The target is a thioredoxin domain-containing protein from Heterostelium pallidum: MTLPESIPGWFQISNKDDFMFQLTEADDNQVILVYFGQPNCIACDMVKDFMSKLPVRYPNAYMFQVPFGSPVTKDSMWANDVAIYPFVKVFKNFSKVQNCMGYVTGSGTTMIEDLVKRYYELIRITNL

The starting binder is a nanobody, numbered sequentially along its chain: EVQLVESGGGLVQAGGSLRLSCVASGITFGDKPTAWYRQPPGNERDWVATILGSSTSYADSVKGRFTVSRDNAKNTLYLQMNSLEPEDTATYYCWDPRHEIWGQGTLVTVSS

Computed backbone of the complex, before any changes:
């Protein structure tokens, strides 16, 4: 499997079972960002530095990367609409919603961050 | 109380190996996303490796030399470090994004 360069700090998801587990077993308020890129993608390269900083800015969000050509991208439910790269989807409460909450395509870093901010909640550890 | 405790660091000669451990309490790793980071002396914290379910990824500087793994029965994350180089000298931290939890770190010093 030939993959584009990984985004530093992002978690790679390379199979459907891992992807579905994370979506279905996440707490209801857990925000999950899923990035789809492709090789030789100028727009993907343009956002890479910005994307690498998101795990620090939004520490309670899961930052997942799906490698180009992986089995995850071959599932029509998840990849049917992924035709322009980079493609960023946001999921929250998937067990109830059963769909992504929204998406952004292309190199618009402000639009990507606005999508994250819309659903992000800072989760703090309490004394429990 | 959620805690992450790293161990296994120490002084090692270049070319040597170490295995770091991170034991969690108050939270279960399971197949959830967790990561290793490191902070070289006088520098910022750098990403080293991530693990999620059966999927792993590595920084280019450690790929082929380091292996992240998890033992869910012991609620423990591991970092096997082989072919160590002086540039690997750093304090190593495990990290869990669910609660923005950092461990206290374990110092690895690689001498030439």
């Amino acid at each position: 499997m030939t993959l584009p360069e990984s985004i530093p700090g992002w978690f790679q998801i390379s199979n459907k079972d891992d992807f579905m587990f994370q979506l279905t077993e996440a707490d209801d308020n857990q925000v999950i960002l899923v990035y789809f890129g492709q090789p030789n993608c100028i727009a993907c390269d343009m956002v890479k530095d910005f994307m690498s900083k998101l795990p620090v800015r939004y520490p309670n969000a899961y930052m997942f990367q799906v490698p180009f050509g992986s089995p995850v991208t071959k599932d029509s439910m998840w990849a049917n609409d992924v035709a322009i790269y980079p493609f960023v989807k946001v999921f929250k409460n998937f067990s109830k919603v059963q769909n992504c909450m929204g998406y952004v395509t292309g190199s618009g870093t402000t639009m990507i961050e606005d999508l994250v901010k819309r659903y992000y909640e800072l989760i703090r550890i309490t004394n429990l | 109380e959620v805690q992450l405790v790293e161990s296994g660091g120490g002084l090692v000669q270049a070319g040597g190996s170490l295995r770091l451990s991170c034991v969690a309490s108050g939270i279960t790793f399971g197949d959830k996303p967790t990561a290793w980071y490191r902070q070289p002396p006088g520098n910022e914290r750098d990403w080293v490796a991530t693990i999620l379910g059966s999927s792993t990824s590595y920084a280019d500087s450690v790929k082929g030399r380091f292996t992240v793994s998890r033992d869910n029965a012991k609620n423990t994350l591991y970092l096997q470090m082989n072919s160590l180089e002086p540039e690997d000298t750093a304090t190593y931290y495990c990290w869990d994004p669910r609660h923005e939890i950092w461990g206290q770190g374990t110092l690895v010093t690689v001498s030439s």

All structures and effects described here come from computational prediction and may not reflect real binding.

## Candidate 1: Pro97Asn

Pro97 in the binder's CDR3 rests against target Phe11 and Tyr62, and its backbone hydrogen-bonds to target Asn60. With Pro97Asn, predicted affinity falls far below that of the template, meaning the best design so far. No reliable binding pose emerges. A flexible, polar asparagine is probably a poor substitute for a rigid ring beside two aromatics.

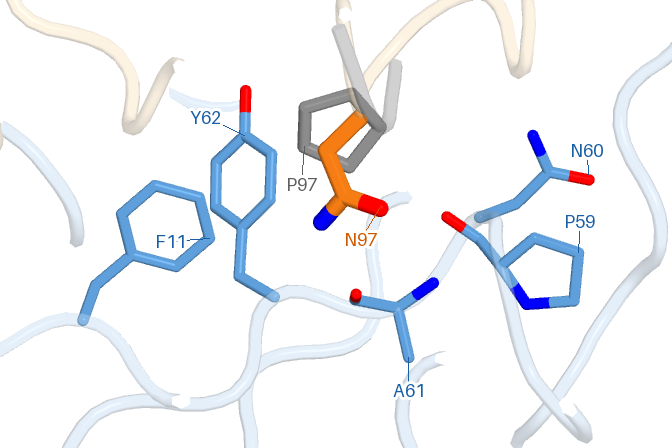
Pro97Asn laid onto the template's pose, with the old side chain gray, the new one orange, and target residues including Phe11, Asn60 and Tyr62 blue. These views use one predicted model apiece and draw its polar contacts as dashes; the text follows the consensus of the predictions, so the two can differ.

## Candidate 2: Pro33Gly

Pro33 in CDR1 sits against three target aromatics: Phe11, Tyr62 and Phe64. The prediction for Pro33Gly is a setback. Glycine only grazes target Phe11 and Gln22, and other contacts rearrange: binder Tyr37 finds target Val56, for example, while binder Asp31 loses target Phe21. Removing the ring likely leaves the aromatic patch poorly covered.

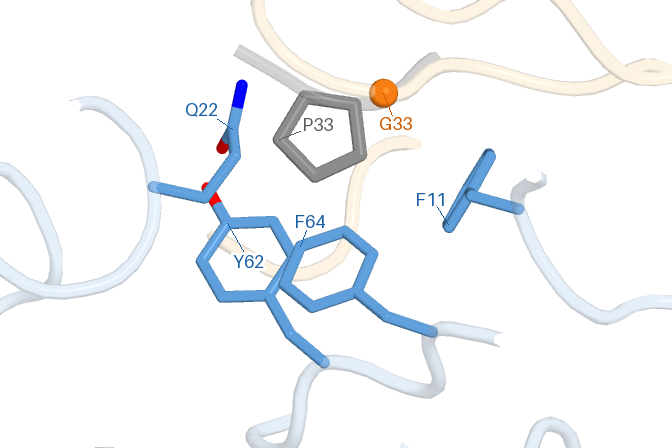
Pro33Gly with target Phe11, Gln22, Tyr62 and Phe64.

## Candidate 3: Pro33Lys

The same proline on the aromatic patch now becomes lysine. Pro33Lys is expected to leave the binder holding the target far less tightly. The complex cannot be modelled with confidence, plausibly because a long, charged side chain fits badly among those rings.

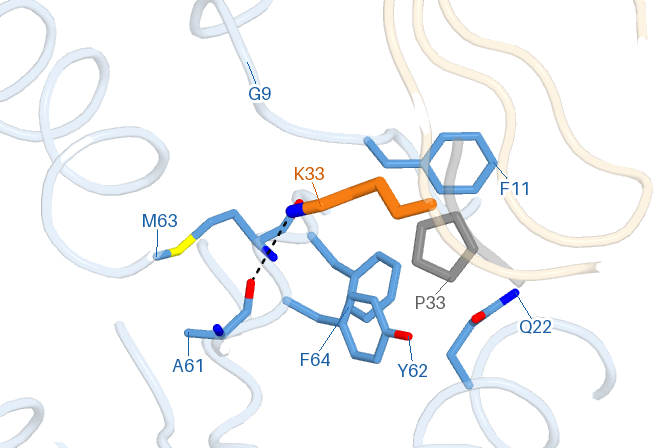
Pro33Lys with target residues including Phe11, Tyr62 and Phe64.

## Candidate 4: Lys32Ser + Arg98Leu

Lys32 in CDR1 hydrogen-bonds to the backbone of target Glu25. Arg98 in CDR3 leans on target Tyr62 and bonds through its own backbone to target Asn60. With Lys32Ser + Arg98Leu, modelled affinity drops sharply relative to the template. There is no dependable pose to inspect, and either replacement, each removing a positive charge, could be responsible.

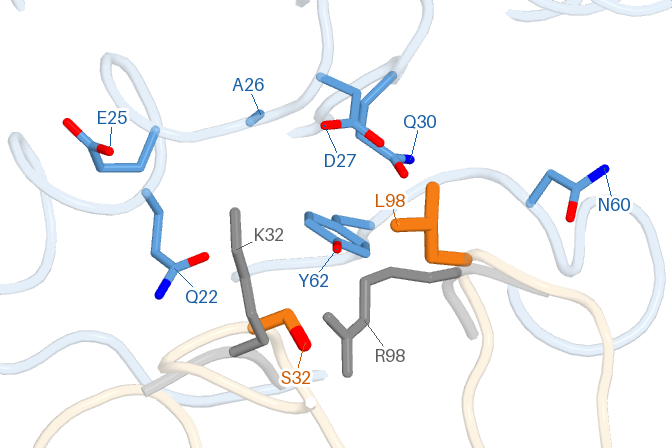
Lys32Ser + Arg98Leu near target Glu25, Asp27, Asn60 and Tyr62.

## Candidate 5: Pro97Tyr

This replacement puts an aromatic side chain where binder Pro97 meets target Phe11 and Tyr62. Pro97Tyr comes out as a major predicted setback, with the binder's placement uncertain. Since small asparagine and large tyrosine both fare badly, proline's compact shape and backbone restraint are probably what matter.

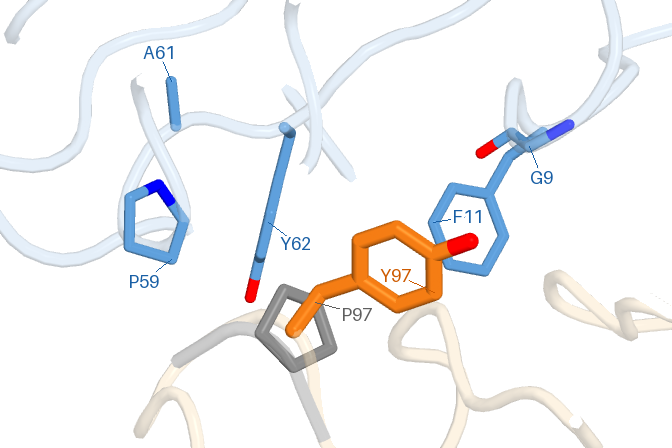
Pro97Tyr laid onto the template's pose, near target Phe11, Pro59 and Tyr62.

## Candidate 6: Leu52Arg

Leu52 in CDR2 nestles among target Phe11, Ile13, Asp18, Gln22 and Phe64. Leu52Arg is predicted to make binding much weaker, and no convincing complex results. Arginine could in principle pair with target Asp18, but pushing its charge into a largely hydrophobic site likely costs more than that would return.

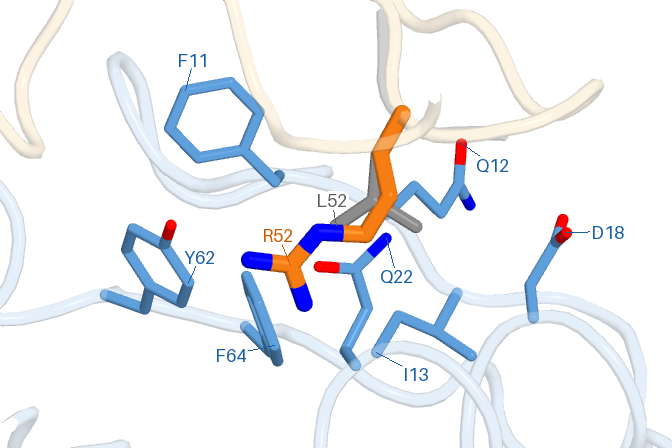
Leu52Arg laid onto the template's pose, among target Phe11, Ile13, Asp18, Gln22 and Phe64.

## Candidate 7: Thr50Leu

Thr50 in CDR2 hydrogen-bonds to the backbone of target Trp10 and touches target Phe11. With Thr50Leu, predicted affinity rises, and this candidate becomes the template.

Leucine gives up the hydrogen bond but lies across target Gly9, Trp10 and Phe11. That broader nonpolar contact seems to outweigh a few losses elsewhere, including the bond from binder Ser54 to target Asn15.

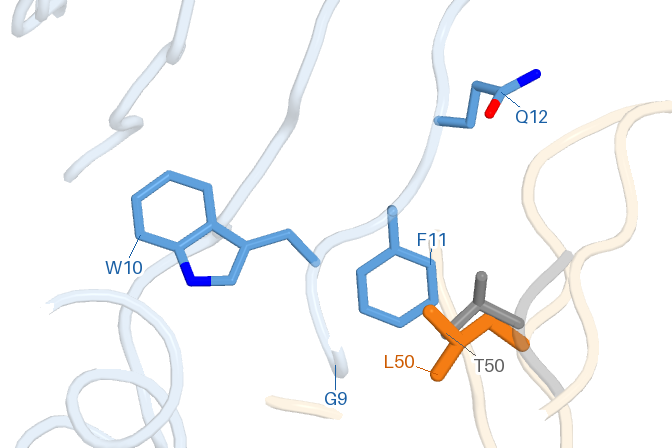
Thr50Leu with target Gly9, Trp10, Phe11 and Gln12.

## Candidate 8: Ser57Ile

In the new template, Ser57 in CDR2 only brushes target Gln12. The computed result for Ser57Ile is a large setback. Isoleucine makes fuller contact with that glutamine, but binder Lys32 stops leaning on target Glu25 and binder Pro97 loses its backbone bond to target Asn60. In this background, the distant losses may outweigh the local gain.

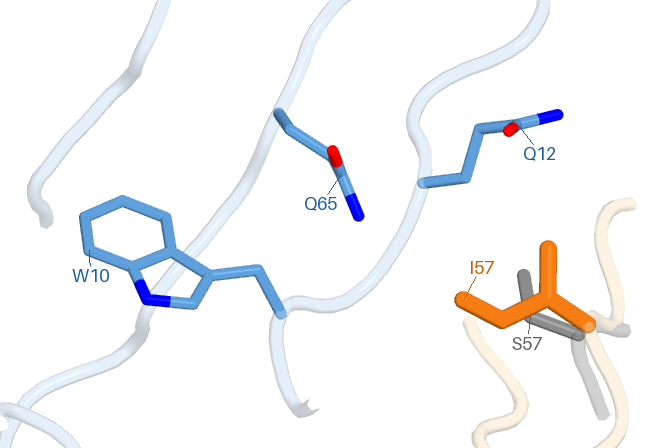
Ser57Ile with target Trp10, Gln12 and Gln65.

## Candidate 9: Ser55Gly + Arg98Ser

Both binder residues make only light contact in this template, Ser55 with target Gln12 and Arg98 with target Gln30, Asn60 and Tyr62. Ser55Gly + Arg98Ser is expected to loosen binding considerably.

Ser98 settles against target Tyr62, while Gly55 has no lasting partner. Binder Glu100 gains contact with target Asn60, but binder Lys32 and Leu52 lose target Glu25 and Ile13, respectively. This pair alone cannot tell us which replacement does the damage.

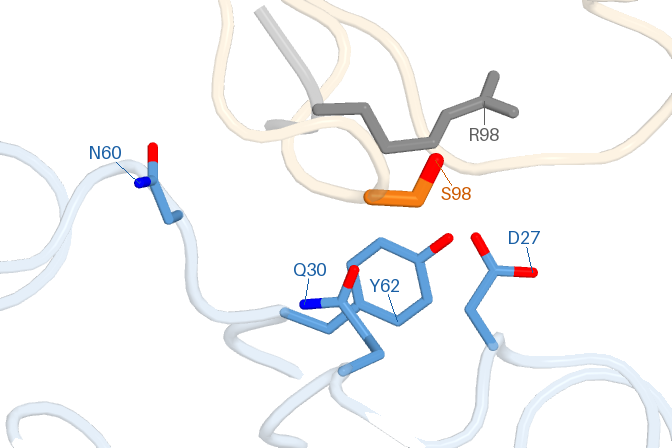
The Arg98Ser replacement with target Asp27, Gln30, Asn60 and Tyr62.

## Candidate 10: Asp31Tyr + Pro97Arg

Asp31 in CDR1 lies against target Phe21 and makes a backbone hydrogen bond to target Gln22, while binder Pro97 engages target Asn60 and Tyr62. With Asp31Tyr + Pro97Arg, computed affinity is far below the template's, and the pose is unresolved. Losing the proline would fit the earlier results, though the tyrosine may contribute too.

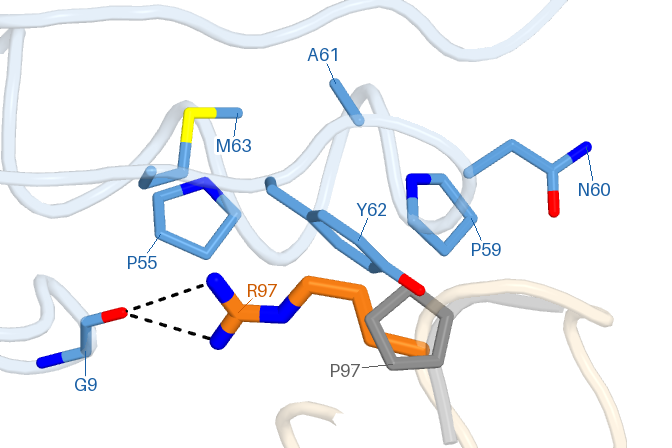
The Pro97Arg replacement near target Pro59, Asn60 and Tyr62.

## Candidate 11: Arg98Ser + Glu100Ala

In CDR3, Arg98 skims target Gln30, Asn60 and Tyr62, and Glu100 skims target Asn60 and Arg124. The prediction for Arg98Ser + Glu100Ala is an improvement, so both replacements join Leu50 in the template.

Ser98 makes a backbone hydrogen bond to target Asn60 and rests on target Tyr62. Ala100 also sits against that asparagine, although binder Lys32 lets go of target Glu25. Trimming two long, charged side chains may let the loop seat more closely, but neither can be credited alone.

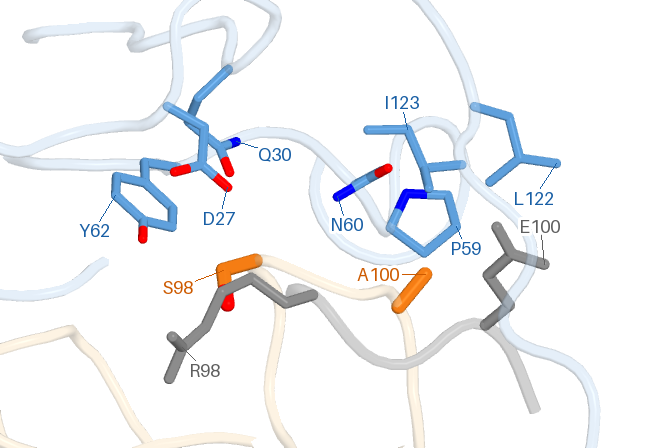
Arg98Ser + Glu100Ala near target Gln30, Pro59, Asn60 and Tyr62.

## Candidate 12: Pro33Asn + Ser98Trp

Binder Pro33 covers the target's aromatic patch, and the new Ser98 contacts target Asn60 and Tyr62. Pro33Asn + Ser98Trp is predicted to leave the binder much more weakly attached. No trustworthy pose is found. Added polarity on the patch, added bulk in CDR3, or both could be the cause.

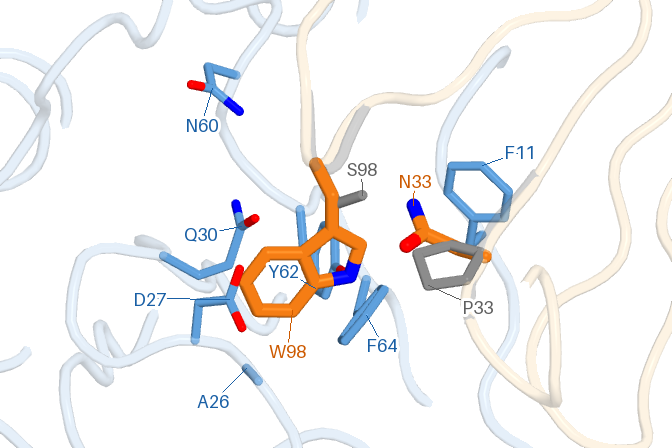
Pro33Asn + Ser98Trp laid onto the template's pose, near target Phe11, Asn60, Tyr62 and Phe64.

## Candidate 13: Pro97Met + Ser98Tyr

These CDR3 neighbours each touch target Tyr62 and bond through their backbones to target Asn60. With Pro97Met + Ser98Tyr, predicted affinity decreases steeply, and the binder cannot be placed reliably. Methionine keeps position 97 nonpolar, but two larger side chains and a freer backbone together probably disturb the loop's fit.

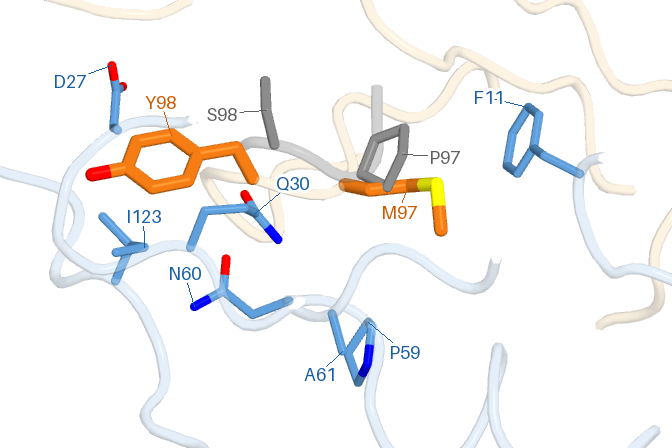
Pro97Met + Ser98Tyr near target Phe11, Gln30, Pro59 and Asn60.

## Candidate 14: Pro97Arg + Ala100Glu

Binder Pro97 contacts target Asn60 and Tyr62, and binder Ala100, here returned to glutamate, touches that same asparagine. Pro97Arg + Ala100Glu amounts to a severe predicted setback. Without a credible pose there are no contacts to explain it, though the missing proline is again a likely contributor.

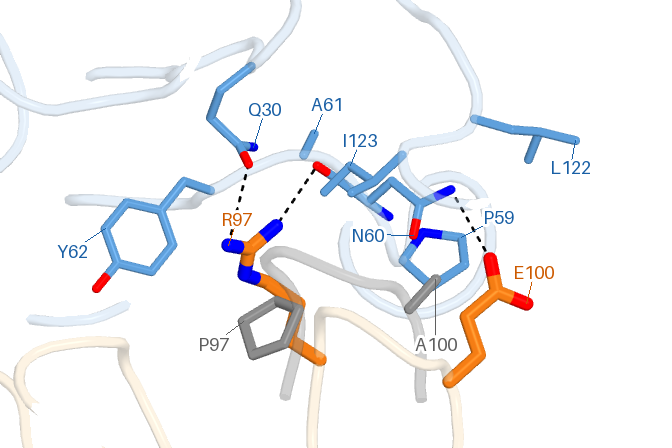
Pro97Arg + Ala100Glu near target Pro59, Asn60, Tyr62 and Ile123.

## Candidate 15: Asp31Trp + Pro33Val

In CDR1, Asp31 meets target Phe21 and Gln22, while Pro33 meets target Phe11, Tyr62 and Phe64. Asp31Trp + Pro33Val is expected to weaken binding greatly, and the modelled arrangement is unreliable. Valine is close to proline in size but lacks its backbone constraint. Its effect cannot be separated from that of the bulky tryptophan.

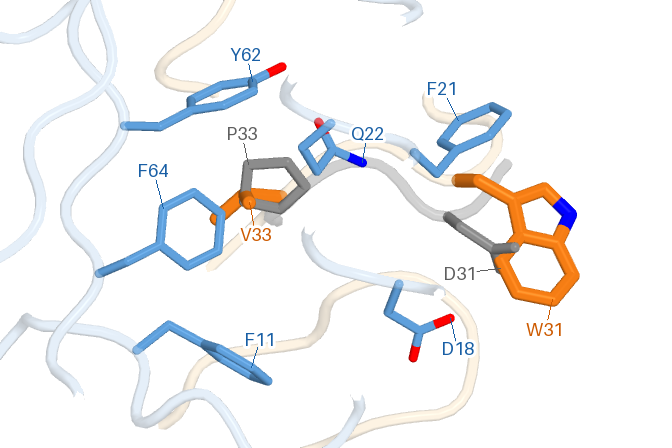
Asp31Trp + Pro33Val near target Phe11, Phe21, Gln22, Tyr62 and Phe64.

## Candidate 16: Ser98Ile

Binder Ser98, with its backbone bond to target Asn60 and contact with target Tyr62, is now replaced on its own. With Ser98Ile, computed affinity ends up far below the template's.

Isoleucine still touches the tyrosine, but the hydrogen bond disappears, as does binder Ala100's contact with target Asn60. The longer arginine makes that bond in the starting design, so isoleucine's branching or hydrophobicity is a likelier problem than size alone.

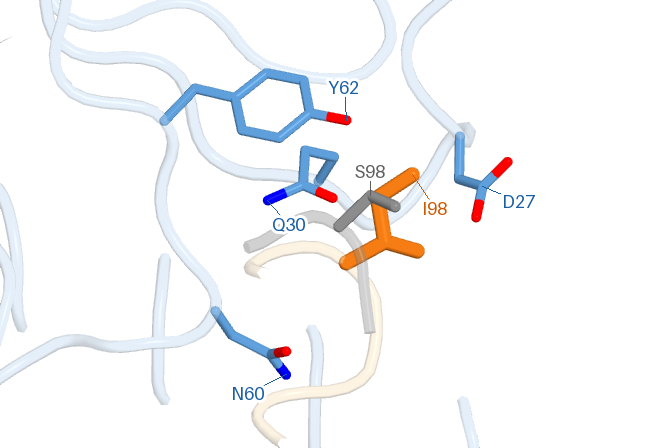
Ser98Ile with target Asp27, Gln30, Asn60 and Tyr62.

## Candidate 17: Pro33Phe

Here phenylalanine takes the place of binder Pro33 against target Phe11, Tyr62 and Phe64. The modelled result for Pro33Phe is a large setback, with no well-defined pose. Taken with glycine and lysine, this suggests that the site needs proline's particular shape and that hydrophobicity is not enough.

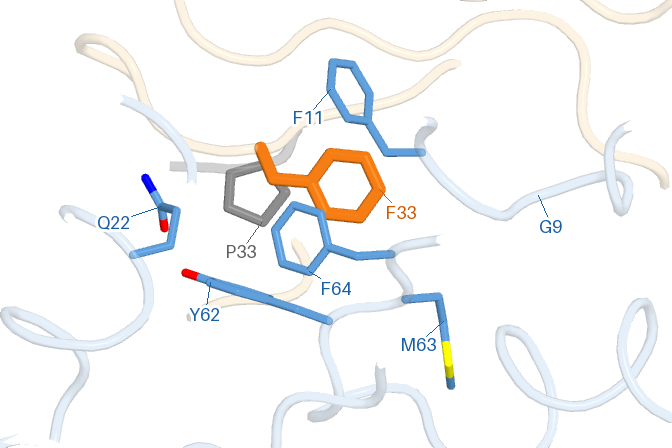
Pro33Phe near target Phe11, Gln22, Tyr62 and Phe64.

## Candidate 18: Ser57Ile

Binder Ser57 still just brushes target Gln12, but the template now carries Ser98 and Ala100. Here Ser57Ile is predicted to tighten binding, and it is carried forward.

Ile57 makes only glancing contact with target Trp10, Gln12 and Gln65. Elsewhere, binder Ser54 regains its hydrogen bond to target Asn15, and framework Lys63 forms one to target Thr2. Only the two CDR3 replacements distinguish this design from candidate 8, so perhaps the revised loop holds its position while CDR2 adjusts. The isoleucine's own contacts do not explain the reversal.

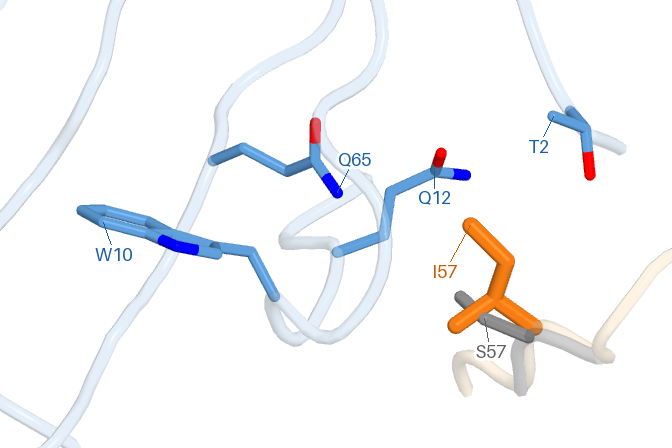
Ser57Ile with target Thr2, Trp10, Gln12 and Gln65.

## Candidate 19: Ser55Gly

In this template, Ser55 in CDR2 hydrogen-bonds to target Ser14. With Ser55Gly, predicted affinity falls sharply, so the serine stays.

Glycine keeps no steady contact and the binder shifts, with its Ala35, Trp47 and Leu52 losing target Phe11, Pro8 and Asp18, respectively. Candidate 9 also fares badly with this replacement, without that bond to lose, so added loop flexibility may be part of the cost.

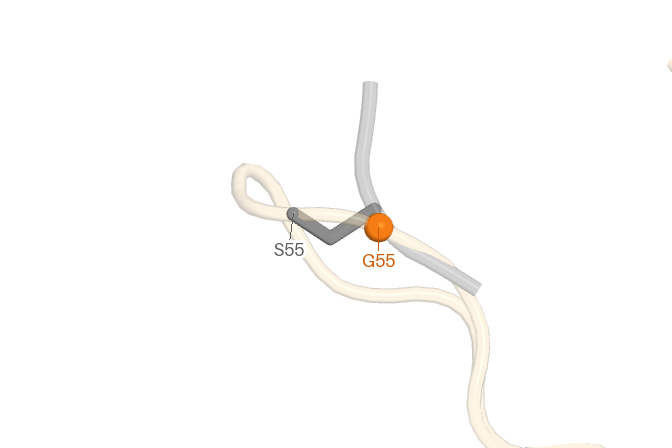
Ser55Gly with the template laid onto the new pose and no target residue close enough to draw.

## What the predictions favor

The best design overall is candidate 18, carrying Thr50Leu + Ser57Ile + Arg98Ser + Glu100Ala. Its interface is modelled with confidence, and it is predicted to bind far better than the starting nanobody.

Its sequence is: EVQLVESGGGLVQAGGSLRLSCVASGITFGDKPTAWYRQPPGNERDWVALILGSSTIYADSVKGRFTVSRDNAKNTLYLQMNSLEPEDTATYYCWDPSHAIWGQGTLVTVSS

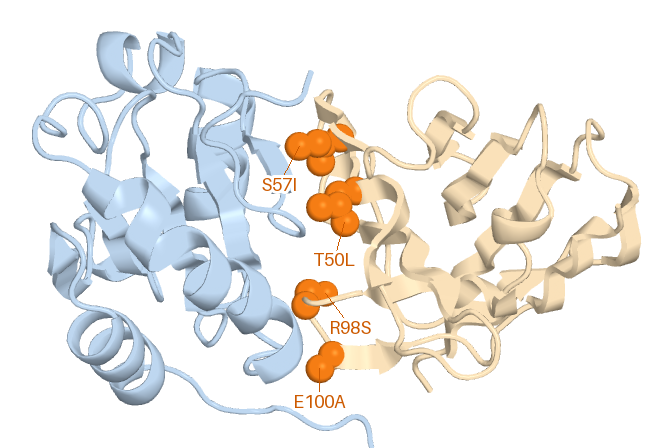
The whole final complex, with the target pale blue, the binder pale orange and the side chains that differ from the start as orange spheres.

The predictions favor close nonpolar cover of target Phe11, Tyr62 and Phe64. On the binder, that means proline at 33 and 97 and leucine at 50 and 52, supported by Ala35 and by Trp47 on neighbouring target Pro8 and Gly9. Every candidate that loses either proline fares worse.

Around that core, they favor small side chains and preserved hydrogen bonds. Binder Ser54 and Ser55 engage target Ser14, Asn15 and Asp18, while binder Ser98 and Ala100 together fit against target Asn60. Isoleucine at binder position 57 is favored only alongside that CDR3 pair, so a rejected replacement at the rim can be worth retesting once the template changes.

The binder replacements they argue against are positive charge at 33 or 52, aromatic bulk at 33 or 97, glycine at 33 or 55, and isoleucine at 98.